Scientist: The binder, a nanobody, covers a face of Aec69 from Gammaproteobacteria that is made mostly of strands, with loops at the edges.

The target sequence is: MIHLFKTCIITGVILGLTWSAPLRAQDQRYIGIRNTDTIWLPGNICAYQFRLDNGGNGEGFGPLTITLQLKDKYGQTLVTRKMETEAFGDSNATRTTDAFLETECVENVATTEIIKATEESNGHRVSLPLSVFDPQDYHPLLITVSGKNVN

The starting nanobody is: QVQLVESGGGSVQAGGSLRLSCAASGQTYSIYYMGWFRQAPGKEREGVAALNTKSGRTYYADSVKGRFTVSLDNAKNTVYLQMNSLKPEDTALYYCAAFESWGTATNNEDGRDYWGQGTQVTVSA

The predicted pose of the binder on its target:
Amino acid sequence: MIHLFKTCIITGVILGLTWSAPLRAQDQRYIGIRNTDTIWLPGNICAYQFRLDNGGNGEGFGPLTITLQLKDKYGQTLVTRKMETEAFGDSNATRTTDAFLETECVENVATTEIIKATEESNGHRVSLPLSVFDPQDYHPLLITVSGKNVN
Amino acid sequence: QVQLVESGGGSVQAGGSLRLSCAASGQTYSIYYMGWFRQAPGKEREGVAALNTKSGRTYYADSVKGRFTVSLDNAKNTVYLQMNSLKPEDTALYYCAAFESWGTATNNEDGRDYWGQGTQVTVSA
């Protein structure tokens, strides 16, 4: 009689199915990116330093190639250049990497826009969705992502 | 922190050669650019030659291309400036500089620029 209630309660432990829903973790890799410095080099070369931070699901990145446009305040493209990174984000010690965009110094740079990215993965160059980038609101150079407005 | 010690300055006649050295010590793994800058009396400091310590890429002022060579000995953490075919216009105080990546050397700190004390180069006609 009282034992029937205990047996029914034990049978109700099938509720273990509810625990599988909370395991839906974030399923995208994520890169915080900010401009941290600009270095003037001999020969009128500007090196724009960027910091990339793997803030996502803990999956690292292979070496990146990122195509950037430097733009004036009217959105006119002044220069287009590629920036390369090392692999990063496999551990807390390698969570961040720095990369440099090197180009001839030009006047009136107001922003930089990420327009394309690729990753080296298992010896293959693979397209990287631009949605992984999260530009940080930081000086001295504003970063934007091509096509990243509301989504 | 990083310390820079310069040597190799001196006096030379036009057409001569000098080799400057800059030994870096301390936490040098975060240094991404090293190079040489100069300042003549009454002029602003200008870049002469630099290198990217990771890629080995070099950068030169137009006024020194073909005459000066910058190089790095990683084993000694020493950057060199070989100056050939020197001209009186090369007379200046030469500074070694090193540029640290932001936030990599000392958690929660901005990157830093390091400068040597300078070494005098004098080129007589």
């Amino acid at each position: 009689m009282i034992h029937l209630f205990k047996t029914c309660i034990i049978t109700g432990v099938i509720l273990g199915l509810t625990w599988s829903a909370p395991l839906r973790a974030q399923d995208q890799r994520y890169i915080g990116i900010r401009n941290t410095d600009t270095i003037w080099l001999p020969g009128n070369i500007c090196a724009y330093q960027f910091r990339l931070d793997n803030g996502g699901n803990g999956e690292g990145f292979g070496p990146l190639t990122i195509t950037l446009q430097l733009k004036d305040k009217y959105g006119q493209t002044l220069v287009t250049r590629k920036m390369e990174t090392e692999a990063f984000g496999d551990s807390n010690a390698t969570r961040t990497t720095d990369a440099f965009l090197e180009t001839e110094c030009v006047e009136n740079v107001a922003t930089t826009e990420i327009i394309k990215a690729t990753e080296e993965s298992n010896g293959h160059r693979v397209s990287l969705p631009l949605s992984v980038f999260d530009p940080q609101d930081y000086h001295p150079l504003l970063i934007t992502v091509s096509g990243k407005n509301v989504n | 922190q990083v310390q820079l010690v310069e040597s190799g300055g001196g006096s030379v006649q036009a057409g001569g050669s000098l080799r400057l050295s800059c030994a870096a010590s301390g936490q040098t793994y975060s240094i991404y650019y090293m190079g040489w800058f100069r300042q003549a009396p009454g002029k602003e400091r200008e870049g002469v030659a630099a290198l990217n310590t990771k890629s080995g890429r070099t950068y030169y002022a137009d006024s020194v291309k073909g005459r000066f060579t910058v190089s790095l000995d990683n084993a000694k953490n020493t950057v060199y400036l070989q100056m050939n075919s020197l001209k009186p216009e090369d007379t200046a105080l030469y500074y070694c500089a090193a540029f640290e990546s932001w936030g990599t050397a000392t958690n929660n700190e901005d990157g830093r620029d390091y400068w040597g004390q300078g070494t005098q180069v004098t080129v007589s006609a």

What does that surface offer?

Colleague: It has a nonpolar patch formed by Ile39, Leu41, Pro42, Ile45, Ala47 and Phe100, bordered by Glu102. Beside it lies a polar stretch with Arg34, Thr36, Asp37, Gln49, Arg51 and Asp98. Numbering runs sequentially along each chain, without an antibody scheme. All the structures and effects here are computed, with the interface as the basis for comparison, and none is measured.

Scientist: Each variant is compared with the parent, the best design so far. What about Tyr33→Arg + Gly103→Asn in the binder?

Colleague: Tyr33, in CDR1, rests against target Ile39, Leu41, Ala47, Phe100 and Glu102, and hydrogen-bonds to that glutamate. Gly103, in CDR3, grazes target Arg51. The pair is predicted to destabilize the complex severely, leaving no reliable binding geometry. A flexible, charged arginine probably replaces the ring poorly on this nonpolar patch.

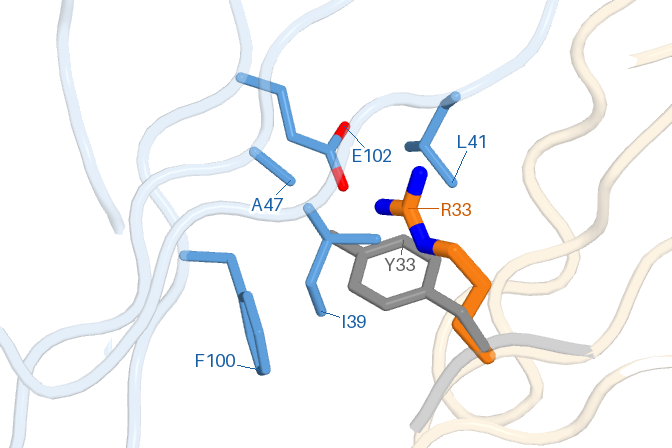
Tyr33→Arg is laid onto the parent's pose near target Ile39, Leu41 and Glu102, with the old side chain gray, the new one orange and target residues blue. Each close-up shows one of several predicted models, with close polar atoms joined by dashes; a bond that most other predictions lack is treated as absent in the text.

Scientist: And Ser101→Val + Thr104→Pro?

Colleague: Both are in CDR3, where Ser101 hydrogen-bonds to target Gln49 and Asp98, and Thr104 brushes target Arg51. The calculation has no real preference, so the parent stays. Valine lies against target Gln49 and Phe100, perhaps making up for the lost hydrogen bonds, while proline keeps the light touch on Arg51.

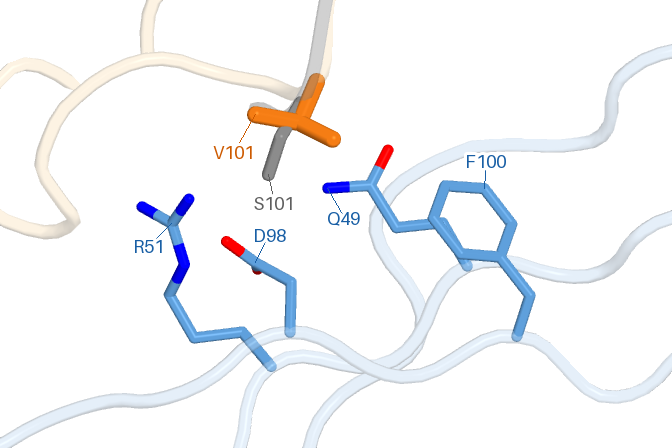
Ser101→Val is shown with target Gln49, Asp98 and Phe100.

Scientist: How does Tyr33→Arg + Phe99→Leu + Thr104→Leu fare?

Colleague: Tyr33 and binder Phe99 both contact target Ile39, while Thr104 just reaches target Arg51. This variant is strongly disfavored by the calculation and has no dependable pose. Removing both rings from around Ile39 may strip away much of the nonpolar contact.

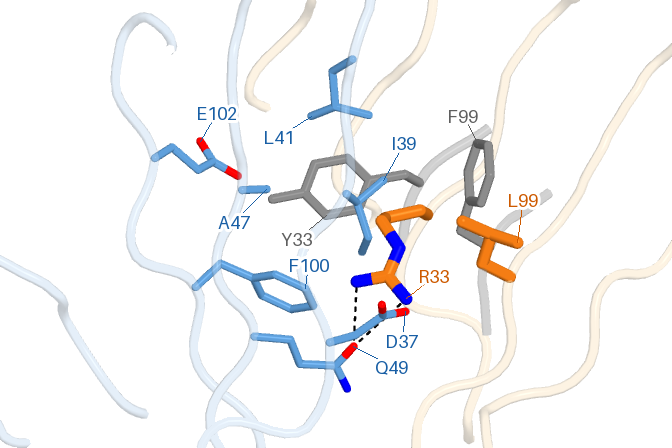
Tyr33→Arg and Phe99→Leu are shown with target Ile39, Leu41 and Phe100.

Scientist: What about Ser101→Val + Ala105→Asp + Glu109→Pro?

Colleague: Ser101 has its bonds to target Gln49 and Asp98, and the other two lack a steady partner. Predicted binding is about unchanged, and the parent stays. Valine now leans on target Asp98, Asp105 makes no lasting contact, and Pro109 skims target Thr36. The backbone of binder Gly103 gains a hydrogen bond to target Arg51, which may offset the serine's loss.

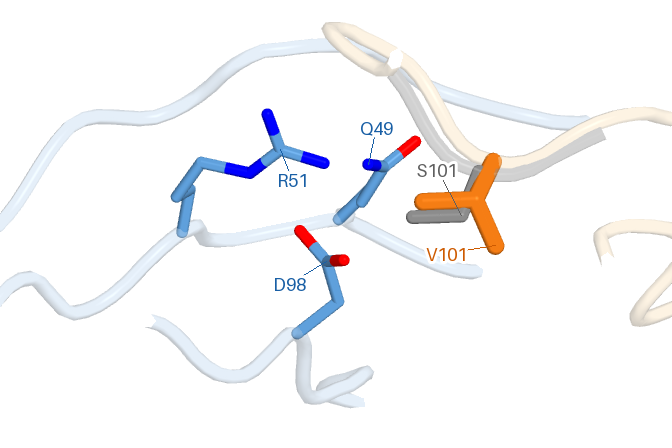
Ser101→Val is shown with target Gln49, Arg51 and Asp98.

Scientist: Suppose we take Tyr32→Ser + Lys54→Tyr.

Colleague: Tyr32, in CDR1, sits against target Phe100, and Lys54, in CDR2, forms a salt bridge with target Glu86. The effect is expected to be neutral, so neither is kept. Both new residues touch Phe100, with Ser32 hydrogen-bonding to target Gln49 and Tyr54 to target Asp98. These gains seem to balance the loss of the salt bridge and of the links from binder Tyr59 to target Pro42 and binder Ser101 to Asp98.

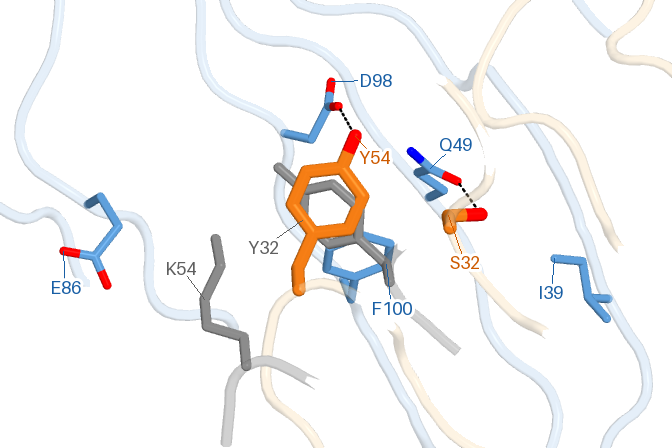
Lys54→Tyr and Tyr32→Ser are shown with target Gln49, Glu86, Asp98 and Phe100.

Scientist: And Tyr33→Lys + Tyr59→Ile + Trp102→Gln?

Colleague: Tyr33 covers the nonpolar patch. Tyr59, in CDR2, lies along target Leu41, Pro42, Ile45 and Glu102, and also hydrogen-bonds to that glutamate. Binder Trp102 contacts target Thr36 and Arg51, bonding to the latter through its backbone. The set is predicted to impair binding greatly, and no convincing pose emerges. With three aromatic rings gone at once, the blame cannot be divided.

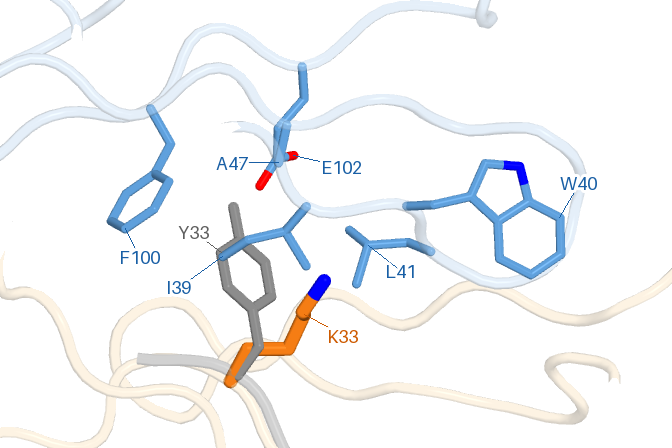
Tyr33→Lys is laid onto the parent's pose near target Ile39, Leu41, Phe100 and Glu102.

Scientist: What happens with Tyr33→Trp + Arg57→Gly?

Colleague: Both old residues engage target Glu102, Tyr33 by a hydrogen bond and Arg57, in CDR2, by a salt bridge. The pair is expected to hurt badly. Tryptophan touches the same target residues as tyrosine but loses the hydrogen bond, and glycine makes no steady contact. Binder Tyr59 also slips off target Pro42. Taking polar partners away from a covered carboxylate is a likely cost.

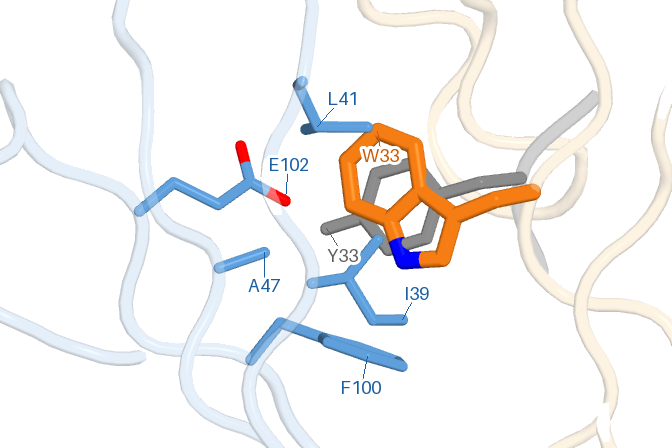
Tyr33→Trp is shown with target Ile39, Leu41, Phe100 and Glu102.

Scientist: How about Tyr33→Ser + Tyr59→Glu?

Colleague: These tyrosines share the nonpolar patch, and each bonds to target Glu102. The calculation heavily disfavors the variant and cannot place it with confidence. Serine is probably too short to fill the ring's space, and glutamate would bring a negative charge near the target's own.

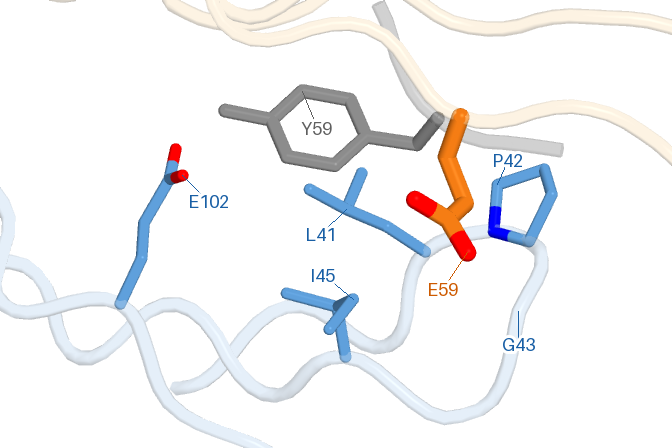
Tyr59→Glu is shown with target Leu41, Pro42, Ile45 and Glu102.

Scientist: And Tyr32→Val + Trp102→Pro + Gly111→Ala?

Colleague: Tyr32 contacts target Phe100, binder Trp102 contacts target Thr36 and Arg51, and Gly111, in CDR3, has no regular partner. Together the changes are predicted to stabilize the complex, and this becomes the parent. Valine still meets Phe100, while proline only brushes target Gln49, Arg51 and Asp98. Ala111 settles against target Asp37 and bonds to it through its backbone. Binder Ser101 now reaches Phe100, and the Gly103 backbone bonds to Asp98. A less flexible CDR3 may seat better, though no single change can take the credit.

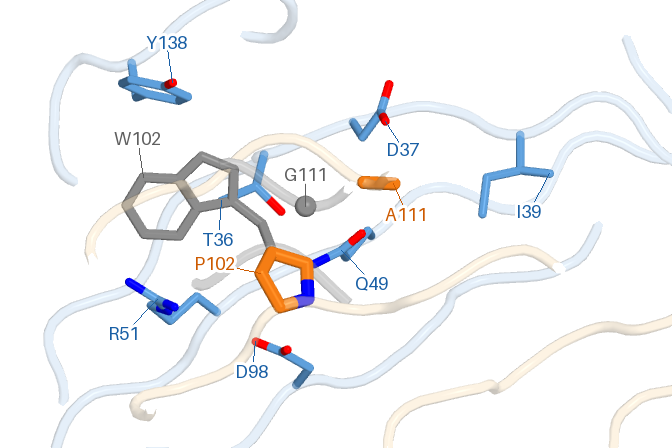
Trp102→Pro and Gly111→Ala are shown with target Thr36, Asp37, Arg51 and Asp98.

Scientist: From there, what about Gly103→Thr + Thr104→Tyr + Glu109→Asp?

Colleague: In this parent, Gly103 bonds to target Asp98, Thr104 grazes target Ala93 and Thr96, and Glu109 forms a salt bridge with target Arg34. Predicted stability hardly moves, so the parent stays. Thr103 also bonds to Asp98, Tyr104 finds no steady partner, and the shorter Asp109 only skims target Arg34, Thr36 and Tyr138. The salt bridge appears dispensable here.

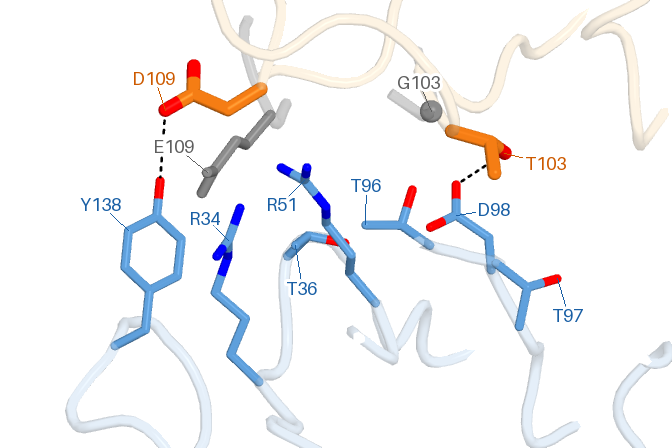
Glu109→Asp and Gly103→Thr are shown with target Arg34, Thr36 and Asp98.

Scientist: Consider Tyr33→Phe + Tyr59→Asp + Pro102→Ala.

Colleague: The tyrosines span the nonpolar patch and bond to target Glu102, while binder Pro102 lightly touches target Gln49, Arg51 and Asp98. The variant is predicted to destabilize the complex sharply, with no trustworthy pose. Phenylalanine keeps a ring, but both hydroxyls are gone, and aspartate may repel Glu102.

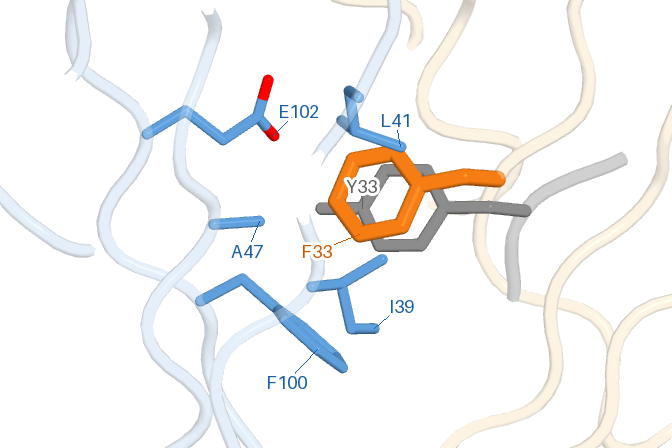
Tyr33→Phe is shown with target Ile39, Leu41, Phe100 and Glu102.

Scientist: And Tyr33→Trp + Ser101→Met + Thr104→Asn?

Colleague: Tyr33 lies on the patch and bonds to target Glu102. Ser101 bonds to target Gln49 and Asp98 and touches Phe100, while Thr104 brushes target Ala93 and Thr96. A large loss of binding is predicted. Tryptophan again covers the patch without the hydrogen bond. Methionine merely rests on Asp98, Asn104 has no steady contact, and binder Gly103 loses its bond to Asp98. Arg57 is retained this time, which casts more suspicion on the tryptophan without isolating it.

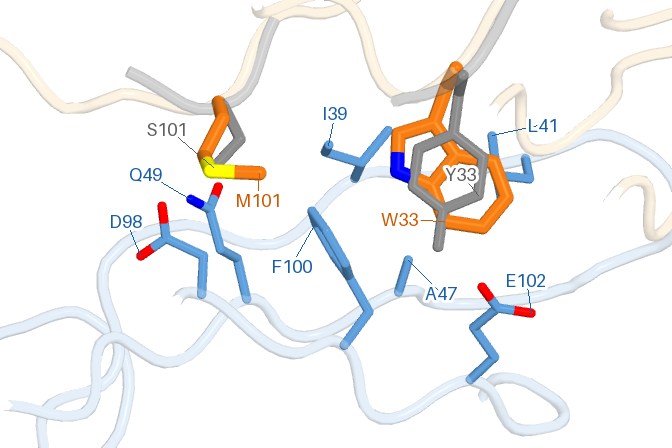
Tyr33→Trp and Ser101→Met are shown with target Ile39, Gln49, Asp98 and Glu102.

Scientist: What does Tyr33→Asp + Tyr59→Phe + Thr104→Lys do?

Colleague: Both tyrosines contact target Leu41 and bond to Glu102, and Thr104 sits lightly by target Ala93 and Thr96. This is expected to hurt a great deal, and the binder's placement becomes uncertain. Aspartate probably suits neither the nonpolar patch nor the neighboring glutamate, and phenylalanine cannot supply a hydroxyl.

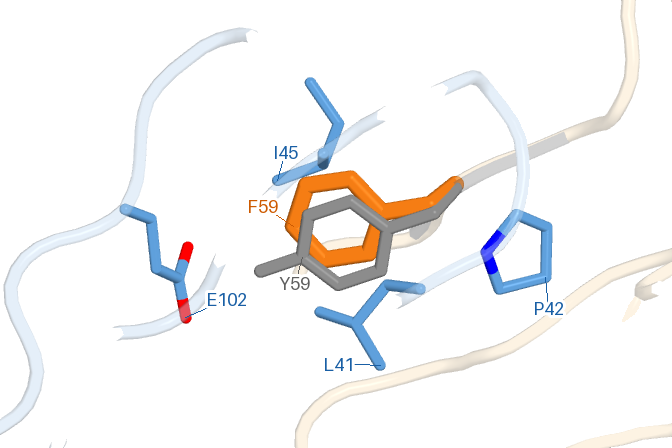
Tyr59→Phe is laid onto the parent's pose near target Leu41, Pro42, Ile45 and Glu102.

Scientist: How about Thr106→Ile + Glu109→Val + Asp110→Ser?

Colleague: In CDR3, Thr106 has no steady contact, Glu109 pairs with target Arg34, and Asp110 grazes target Thr36 and Asp37. The calculation finds it about equal to the parent, which stays. Ile106 remains unengaged, and Ser110 touches only lightly. Val109 gives up the salt bridge but meets target Arg51, and its backbone bonds to target Thr36 and Gln49. The binder's Ala111 backbone also bonds to Gln49, while Tyr59 loses some contact with target Glu102. Backbone bonds may compensate for the lost charge pair.

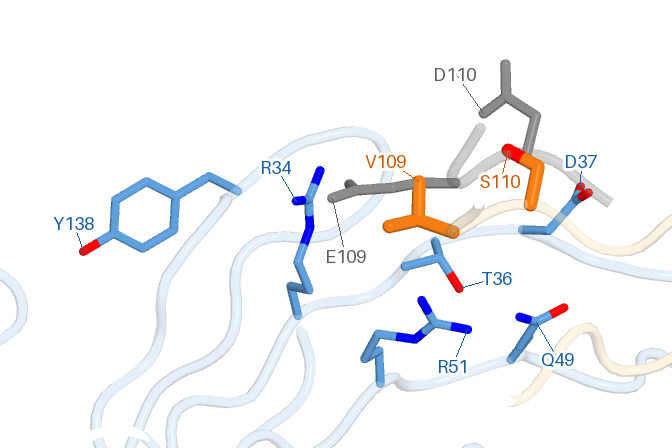
Glu109→Val and Asp110→Ser are shown with target Arg34, Thr36, Gln49 and Arg51.

Scientist: And Ser55→Thr + Asn108→Asp + Asp110→Ala?

Colleague: Ser55, in CDR2, and Asn108, in CDR3, have no lasting contacts, while Asp110 is close to target Thr36 and Asp37. The set is predicted to improve binding and is carried forward. Thr55 and Asp108 stay unengaged, but Ala110 nestles against Asp37. Binder Thr104 gains a hydrogen bond to target Thr96, Glu109 meets target Thr36, and Ala111 reaches target Ile39. Removing a negative charge beside Asp37 may let the loop approach, though the previous variant also removed it with no net gain.

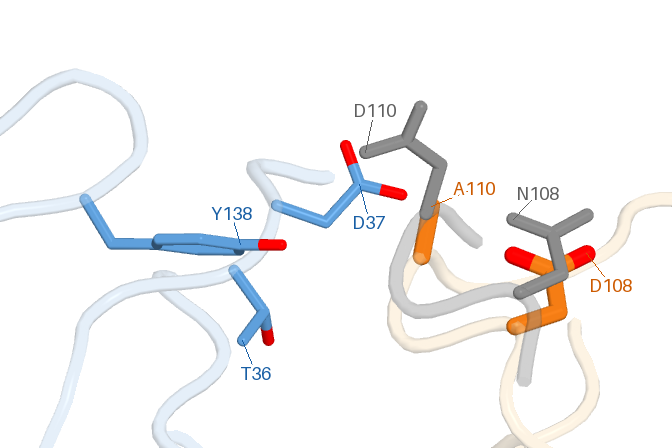
Asp110→Ala and Asn108→Asp are shown with target Thr36, Asp37 and Tyr138.

Scientist: What about Ser30→Arg + Thr104→Pro?

Colleague: Ser30, in CDR1, has no steady partner, and Thr104 now bonds to target Thr96. The pair is favored by the calculation and becomes the parent. Arg30 makes no lasting contact either, and Pro104 skims target Arg51, Ala93, Thr94 and Thr96. Binder Pro102 sits more firmly on target Arg51 and Asp98, although Ser101 loses its bond to Asp98 and Tyr59 some contact with target Glu102. Proline may help shape this version of the loop, but it was part of a neutral variant earlier, and arginine's share is unknown.

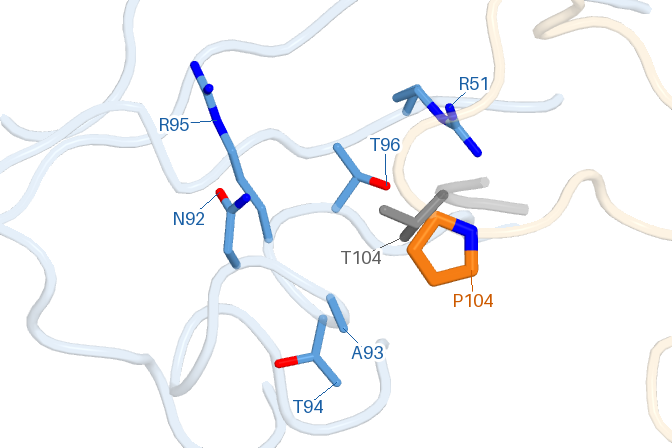
Thr104→Pro is shown with target Arg51, Ala93, Thr94 and Thr96.

Scientist: And Tyr59→Phe + Pro102→Tyr + Ala105→Leu?

Colleague: Tyr59 lies on target Leu41, Pro42 and Ile45 and bonds to Glu102. Binder Pro102 fits against target Gln49, Arg51 and Asp98, and Ala105 brushes target Arg51 and Thr96. The variant is predicted to impair binding. Phe59 loses the hydrogen bond and Pro42, and Leu105 has no steady contact. Binder Tyr102 meets target Thr36 and Arg51, with backbone bonds to Gln49 and Arg51. However, binder Ser101 leaves target Phe100, and Glu109 loses its bonds to target Arg34 and Thr36. The missing hydroxyl and a rearranged CDR3 may both contribute.

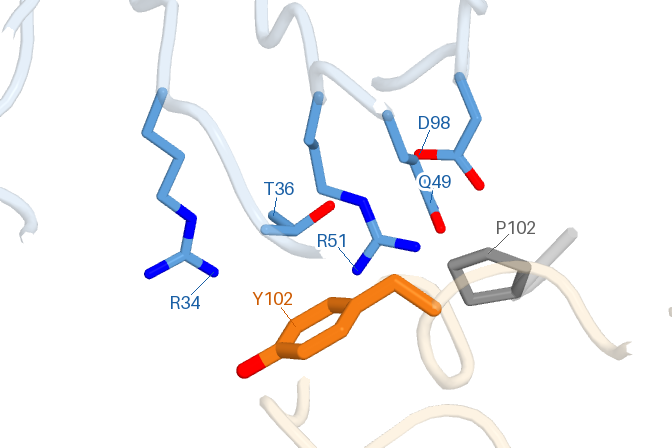
Pro102→Tyr is shown with target Thr36, Gln49, Arg51 and Asp98.

Scientist: What about Tyr59→Ile + Gly103→Ser + Ala111→Pro?

Colleague: Tyr59 bonds to target Glu102, and the Gly103 backbone to target Arg51. Ala111 touches target Ile39 and makes backbone bonds to target Asp37 and Gln49. The calculation strongly disfavors this set, and the pose shifts. Isoleucine keeps the nonpolar contacts, but the hydrogen bonds from all three positions disappear. Ser103 only grazes Arg51, and Pro111, which has no backbone NH to donate, simply rests on Asp37. Binder Pro102 moves from Arg51 and Asp98 toward target Thr36. Nonpolar contact alone seems unable to hold the arrangement.

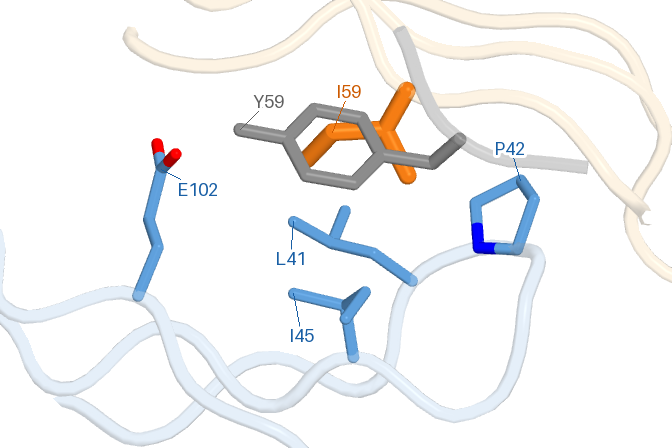
Tyr59→Ile is shown with target Leu41, Pro42, Ile45 and Glu102.

Scientist: Which design comes out best overall?

Colleague: The one carrying Ser30→Arg + Tyr32→Val + Ser55→Thr + Trp102→Pro + Thr104→Pro + Asn108→Asp + Asp110→Ala + Gly111→Ala. It is predicted to bind far better than the start, with a confidently modelled interface.

Its sequence is: QVQLVESGGGSVQAGGSLRLSCAASGQTYRIVYMGWFRQAPGKEREGVAALNTKTGRTYYADSVKGRFTVSLDNAKNTVYLQMNSLKPEDTALYYCAAFESPGPATNDEAARDYWGQGTQVTVSA

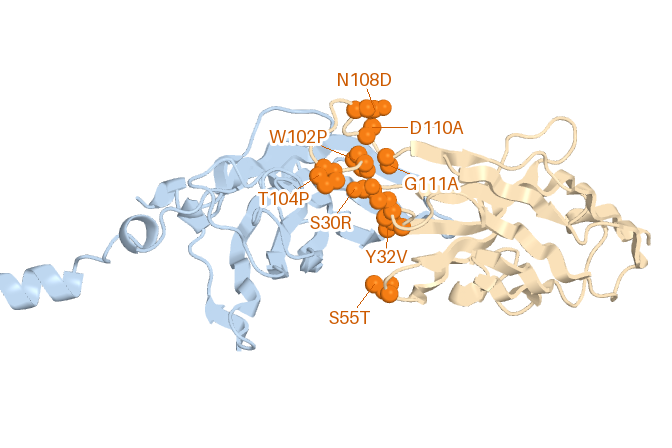
The final complex is shown with the target pale blue, the binder pale orange and the side chains that differ from the start as orange spheres.

Scientist: So what does this target want from a binder?

Colleague: The predictions favor tyrosines at binder positions 33 and 59, with rings on the nonpolar patch and hydroxyls bonded to target Glu102. Every variant replacing either is disfavored, though always in company with other changes. The best design also keeps binder Asn52 and Arg57 on that glutamate, Phe99 on target Ile39, and a backbone bond from Tyr60 to target Gly43. Valine at binder position 32 appears sufficient against target Phe100.

Along the polar stretch, the predictions favor a CDR3 with compact side chains: prolines at 102 and 104, alanines at 110 and 111, and backbones at 103, 109 and 111 free to hydrogen-bond. The salt bridges to target Arg34 and Glu86 seem optional. The calculations argue against charged or small residues in place of the two tyrosines, against substitutes that lack their hydroxyls, and probably against a proline at binder position 111 that blocks backbone bonding.